Biochemist: The target is a response regulator receiver protein from Arcanobacterium haemolyticum: MDTTKKILVYSDNSDVRESVKRAVGRKVGHTSTPIEWVEGATPDGTILKIREAEEACEPFDLLILDAETPKLGGIGLGKMVRDEINEEIPYIVLIARPQDEWLARVARPEAILNYPTDLPQLTTSVESLIG

The starting binder is a nanobody, numbered sequentially along its chain: EVQLVESGGGLVQAGGSLGLSCSASGLILSRGSTGWYRQAPGKQREFVARILLFGQTDYADTVKGRFTISRDNAKNTVYLQMNSLKPEDTAVYYCSSRGGLPGVYWGQGTLVTVSS

Predicted complex (target, then binder):
Amino acid sequence: MDTTKKILVYSDNSDVRESVKRAVGRKVGHTSTPIEWVEGATPDGTILKIREAEEACEPFDLLILDAETPKLGGIGLGKMVRDEINEEIPYIVLIARPQDEWLARVARPEAILNYPTDLPQLTTSVESLIG
Amino acid sequence: EVQLVESGGGLVQAGGSLGLSCSASGLILSRGSTGWYRQAPGKQREFVARILLFGQTDYADTVKGRFTISRDNAKNTVYLQMNSLKPEDTAVYYCSSRGGLPGVYWGQGTLVTVSS
């Protein structure tokens, strides 16, 4: 009967992670369902957290992935999770430039949002996808 | 309770057109992405097209310019318009969607046969 939703926000930039958490908040949209936030700042650390959640049989309900993260951006991470870890986890890709939308489509996300312009749409996205 | 139903498949001559529909009950297509995939005999299922949460679309290179995906939220239906069909497009076409529910749901598939 656990209804808590677990969301991972992936970015090397702490301002991005905080802005995402602030925009979405502590509950799924207009519901009473609480959100457990997990942050990933590095590729290896984030991959480990996702794999550990799978091993514990408590997979993430949603990933929010910053495409601008160095070394392995959110596009590459999303594709890797889908192909190698768990194809059932939905994810959103944040892009800095609208012209990068075509590249983000390679990851086959549920949504592509421009950061920071589309931050208000994150609440709607979360409620639609996991609410 | 959850159901995705593909329709519109059939036999068509090369160069022709065919429109597929994916109607949903028990889930709301506009609450997640919906995609079309296809599987020819003896081959792996492959991506064809997707429509995302906010209406962005994406296509496999092999169908770009020939296929168009669209969504009608009022009818809870996603379409795939297929033009300039080739024998290589012969496959069972499946729709797949999340619809705001845990997991990913699949239809039973509809057969498209393109004769030369």

How does it sit?

Structural biologist: The structures and binding effects are all computed, not measured. The binder's CDR2 lies along the target strand from A111 to L113, and CDR1 meets the helix bearing S128. The target's loop residue E110 forms salt bridges with binder R50 and R98, while framework F47 rests against target R108.

Biochemist: The first step mutates CDR1, R to T at position 31 and G to D at position 32. R31 hydrogen-bonds to target E127 and S128, and G32 grazes E110, S128 and L129. Will the binder engage more strongly?

Structural biologist: No, far less strongly, by prediction, and no reliable binding arrangement emerges. Losing the arginine's contacts or putting an acid near E110 could each be responsible.

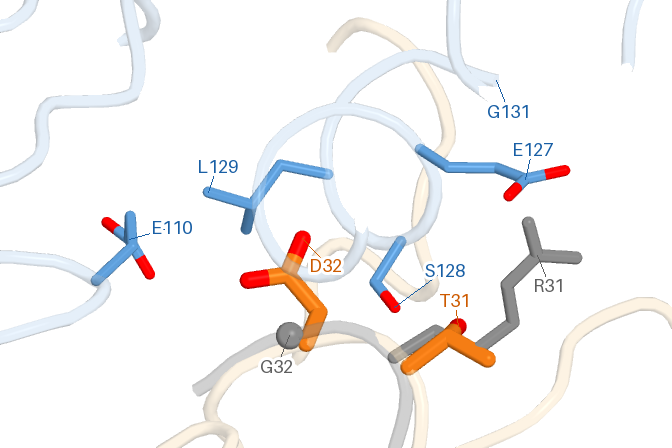
R to T at position 31 and G to D at position 32 near target E110, E127, S128 and L129, with old side chains gray, new ones orange and target residues blue. The close-ups each come from a single predicted structure, whose polar contacts are dashed; the text goes by what most predictions agree on, which may be fewer bonds.

Biochemist: Next come S to L at position 30 and G to N at position 103. S30 only brushes target S128, and G103, in CDR3, only brushes E88. Does this variant hold on as well?

Structural biologist: No, it is predicted to hold on less well. Both new residues remain just as peripheral, so the contacts don't explain the loss.

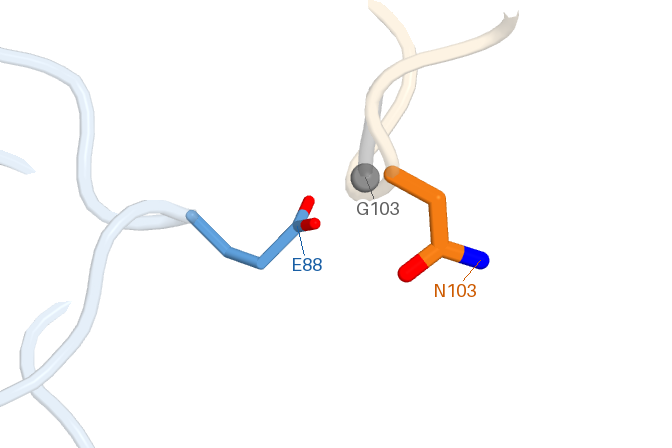
G to N at position 103, beside target E88.

Biochemist: Take G to E at position 100, where CDR3 lightly meets target S128, L129 and G131. Up, down or flat?

Structural biologist: Sharply down in predicted binding, with no dependable placement on the target. An acid may be unwelcome by this helix end, or the side chain may disturb the CDR3 loop.

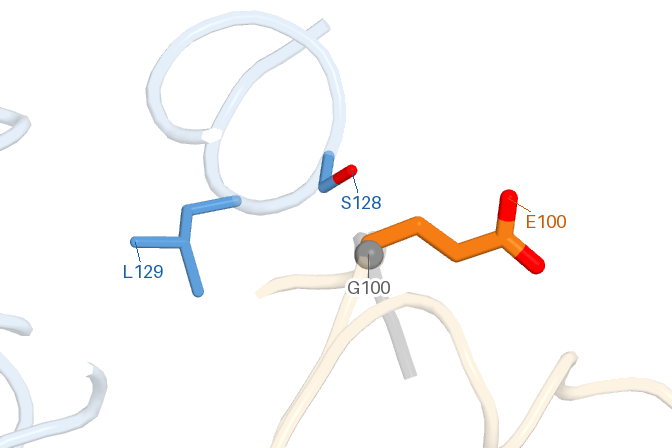
G to E at position 100, near target S128 and L129.

Biochemist: Do G to E at position 32 and G to P at position 100 make it stick better? Both glycines sit loosely by target S128 and L129.

Structural biologist: No, predicted binding is much worse, and the complex is unresolved. Glutamate could repel target E110, and proline restricts the backbone, but their effects can't be separated.

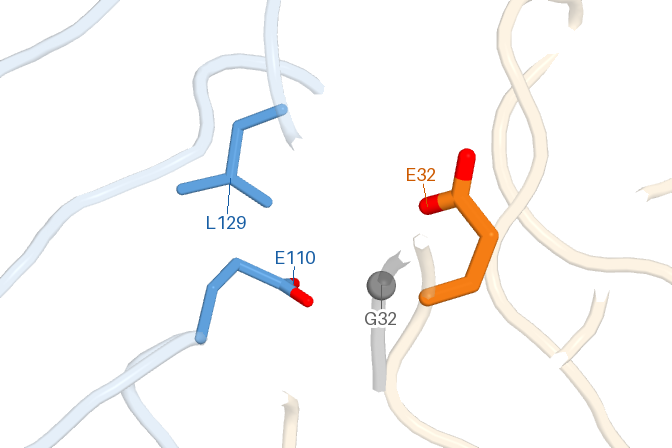
G to E at position 32, near target E110 and L129.

Biochemist: In CDR2, L53 makes a backbone hydrogen bond with target E110 and nestles among A111, S125, S128 and L129. What is expected of L to Y at position 53?

Structural biologist: Probably greatly diminished binding. The model finds no convincing fit. Leucine occupies a niche between strand and helix, which I infer is too tight for a rigid aromatic ring.

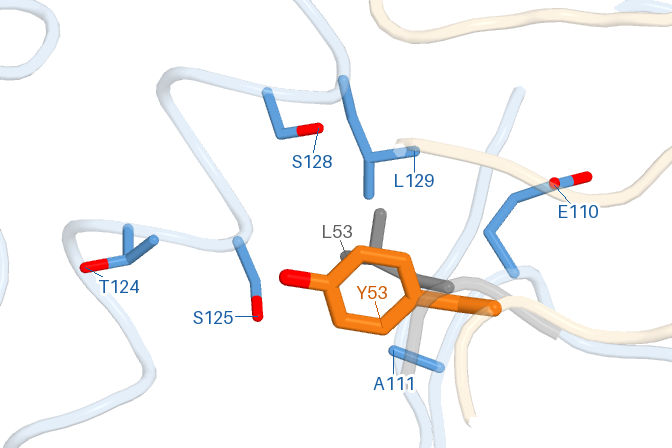
L to Y at position 53, among target E110, A111, S125, S128 and L129.

Biochemist: Does G to K at position 103, that glycine skimming target E88, reduce affinity?

Structural biologist: No, predicted affinity seems steady, and the starting design remains the running best. Lysine forms no salt bridge with E88 and hardly reaches it. Opposite charges nearby needn't pair up.

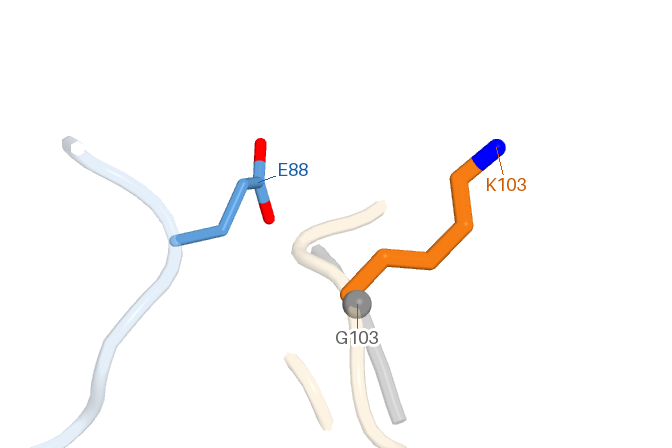
G to K at position 103, beside target E88.

Biochemist: Now G to D at position 32, at the edge of target E110 and L129, with G to S at position 103, near E88. Will engagement be stronger?

Structural biologist: No, it is computed to be weaker. S103 stays marginal. D32 leans on L129 but brings its negative charge close to E110, and binder R98 loses its salt bridge to that glutamate. Repulsion is a likely cause, consistent with the other acidic variants at 32, though each carries a second mutation.

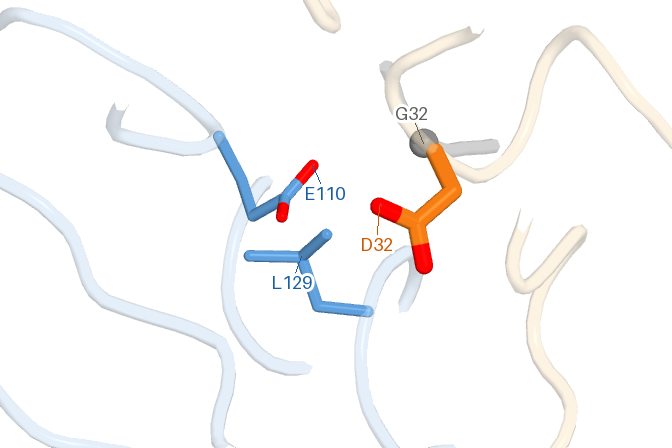
G to D at position 32, near target E110 and L129.

Biochemist: Consider R to S at position 50. This CDR2 arginine pairs with target E110, lies against R108 and hydrogen-bonds to the backbone of R108 and P109. Does the variant still hold on as well?

Structural biologist: Yes, and even better, the prediction says, so it becomes the running best. S50 gives up those bonds and scarcely reaches R108, so the contacts don't account for the gain. Perhaps crowding an arginine against the target's own arginine costs more than it returns, especially with R98 already serving E110.

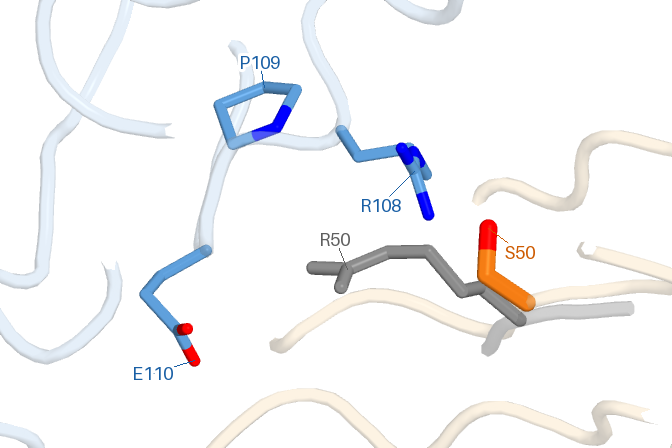
R to S at position 50, beside target R108, P109 and E110.

Biochemist: On that background, take R to K at position 98 and G to A at position 103. Besides its salt bridge, R98 contacts target P90 and the E88 backbone, while G103 is barely involved. Up, down or flat?

Structural biologist: Down, by a large predicted margin. K98 keeps the E88 and P90 contacts but loses E110, and binder L53 comes away from L129. A103 remains peripheral. I suspect lysine lacks the reach and broad charged head needed for the remaining salt bridge, though this step doesn't isolate it.

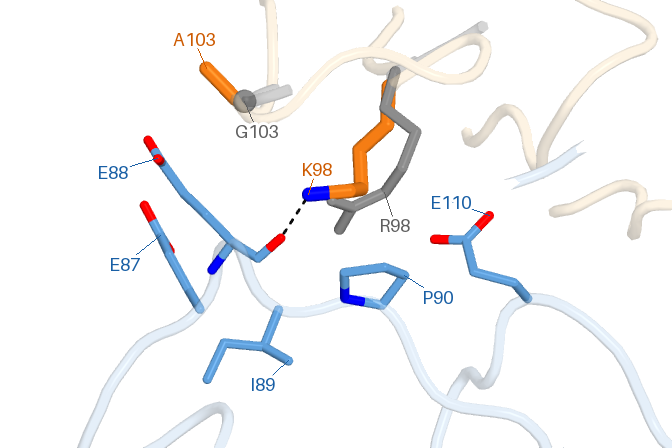
R to K at position 98 and G to A at position 103, with target E88, P90 and E110.

Biochemist: Do F to Y at position 54 and G to W at position 103 improve sticking? F54, in CDR2, covers target A111, L113 and S125, and G103 just skirts E88.

Structural biologist: No, modelled binding stays roughly where it is, and neither mutation is kept. Y54 adds contact with Q121 and a hydrogen bond to S125, W103 hardly engages, and binder R98 packs less against E110. The changes may offset each other, or the new bond may merely replace one to water.

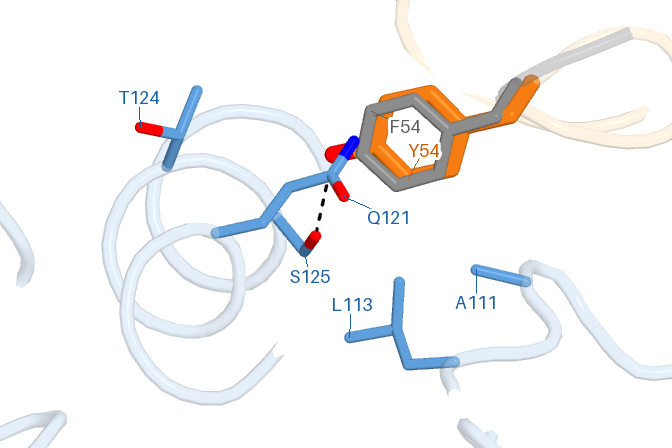
F to Y at position 54, with target A111, L113, Q121 and S125.

Biochemist: What is the expected outcome of F to S at position 54, on that same patch, with G to A at position 100, lightly touching target S128 and L129?

Structural biologist: Probably much diminished binding, with no trustworthy complex to inspect. Serine would leave the hydrophobic patch uncovered, but the alanine could contribute too.

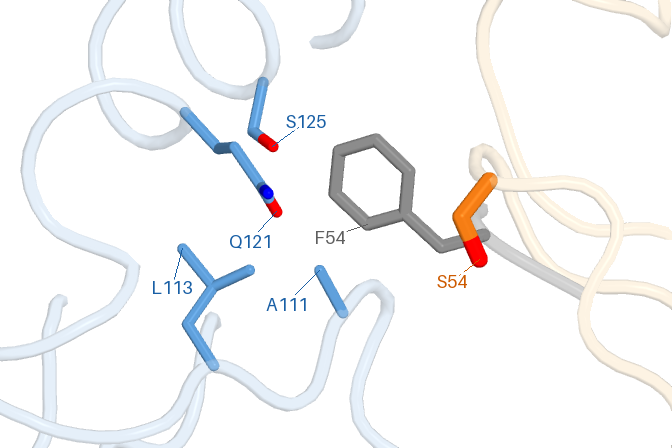
F to S at position 54, with target A111, L113, Q121 and S125.

Biochemist: Does G to S at position 100 alone, by the same S128 and L129, reduce affinity?

Structural biologist: Yes, computed affinity seems to fall steeply. S100 makes only glancing contacts, and over in CDR2, binder Q56 loses its packing against target E101. The binder may shift slightly, but the contacts don't explain so large a drop.

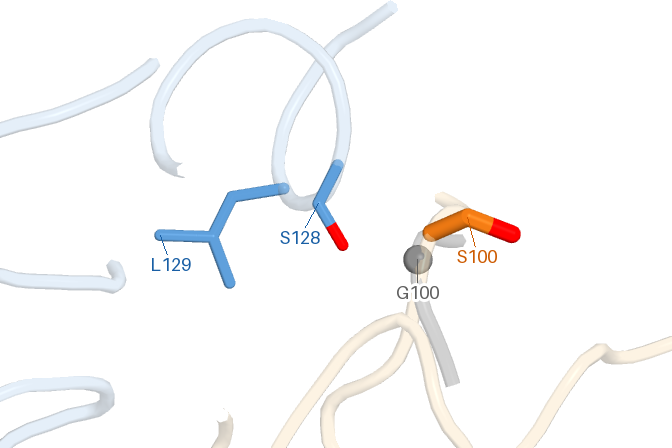
G to S at position 100, near target S128 and L129.

Biochemist: Binder L52 rests on target P109 and I112. Will L to H at position 52 strengthen engagement?

Structural biologist: No, it is predicted to be far weaker, and the binder's placement becomes uncertain. Proline and isoleucine offer a nonpolar surface, which presumably suits leucine better than a polar ring needing hydrogen-bond partners.

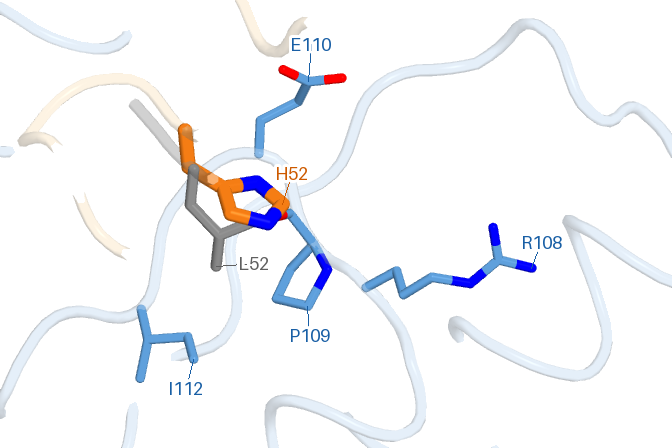
L to H at position 52, with target R108, P109, E110 and I112.

Biochemist: Now F to L at position 54, over target A111, L113 and S125, and G to Y at position 100, grazing S128 and L129. Does this hold on as well as the running best?

Structural biologist: Yes, and even better in the model, so both mutations carry forward. L54 contacts L113 and Q121, and Y100 forms a backbone-to-backbone hydrogen bond with L129. Binder R98 now bonds to the E87 backbone and lies against R82, despite their like charges. Binder R31, S33 and Y37 each lose a hydrogen bond.

Leucine keeps hydrophobic cover, and CDR3 may settle differently with tyrosine. Position 100 evidently can take a side chain, at least in this pairing, but neither mutation can claim the gain alone.

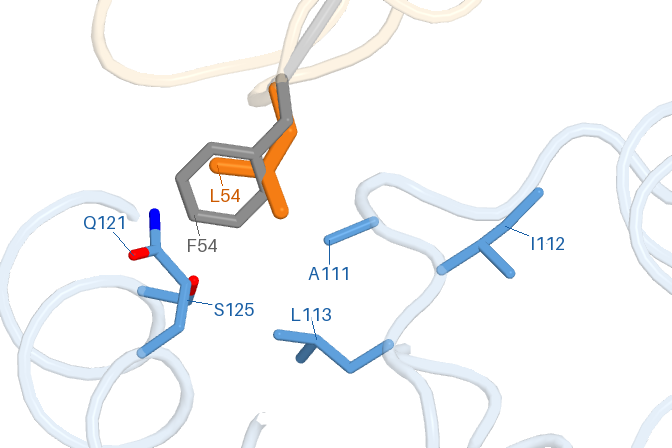
F to L at position 54, with target A111, L113, Q121 and S125.

Biochemist: Next are S to G at position 30, which brushes target S128, and D to V at position 58, which lies against R105. Up, down or flat?

Structural biologist: Up, as predicted, giving a new running best. G30 stays marginal, while V58 contacts both R105 and R108. Binder Y37 regains its hydrogen bond to R108, L52 gains contact with R108, and L54 reaches A111. The aspartate had no salt bridge, and valine may suit the nonpolar stems of those arginines, although the glycine could also help.

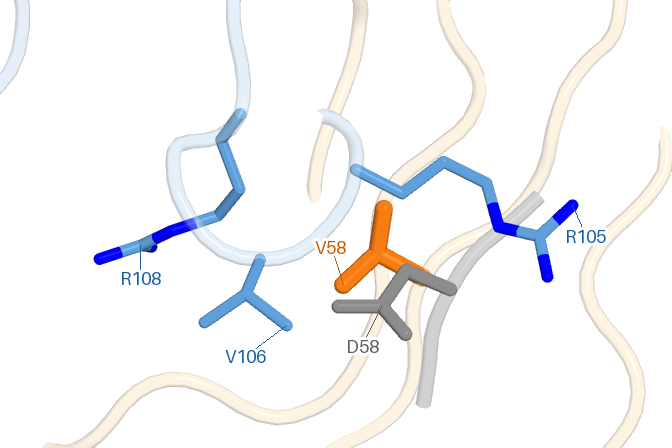
D to V at position 58, beside target R105 and R108.

Biochemist: Does G to S at position 99, in CDR3 and barely meeting target L129, improve sticking?

Structural biologist: No, it makes predicted binding worse. S99 adds no real contact. Binder S33 trades packing on E110 for a backbone hydrogen bond, and R98 loses its packing against R82. Glycine's flexibility may help position the neighbouring arginine.

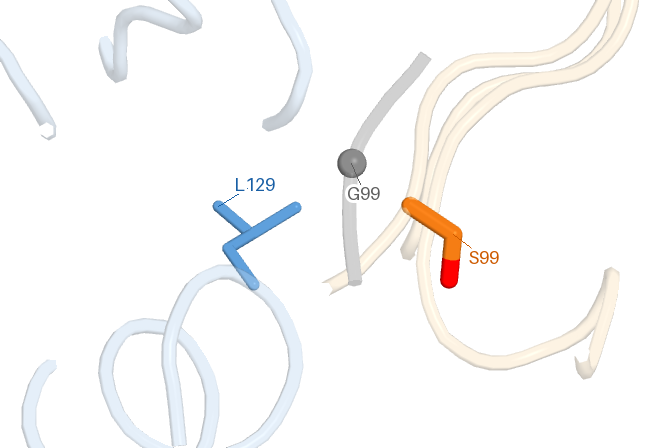
G to S at position 99, near target L129.

Biochemist: Which design comes out best overall?

Structural biologist: The one with G30, S50, L54, V58 and Y100, confidently modelled and predicted to bind far better than the start: EVQLVESGGGLVQAGGSLGLSCSASGLILGRGSTGWYRQAPGKQREFVASILLLGQTVYADTVKGRFTISRDNAKNTVYLQMNSLKPEDTAVYYCSSRGYLPGVYWGQGTLVTVSS

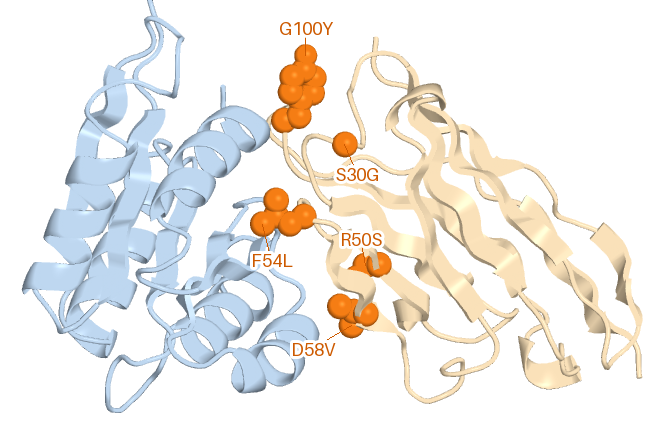
The whole final complex, with the target pale blue, the binder pale orange and side chains that differ from the start as orange spheres.

Biochemist: So what does this target want from a binder?

Structural biologist: The predictions favor a nonpolar CDR2 surface: leucine at 52 against target P109 and I112, leucine at 53 between strand and helix, and a sizeable hydrophobic residue at 54 over L113. Target E110 is the polar anchor, held by binder R98, S33 and the L53 backbone, while binder R31 grips the helix at E127 and S128. Near target R105 and R108, they favor small serine over arginine at 50 and, alongside G30, valine at 58.

They favor keeping glycine at 32 and 99. Position 100 does well as glycine, or as tyrosine paired with L54, while variants with E, P, A or S there fare badly. Position 103 offers little. The things to avoid are acids near E110, a polar ring at 52, a bulky ring at 53, and probably serine at 54 or lysine at 98.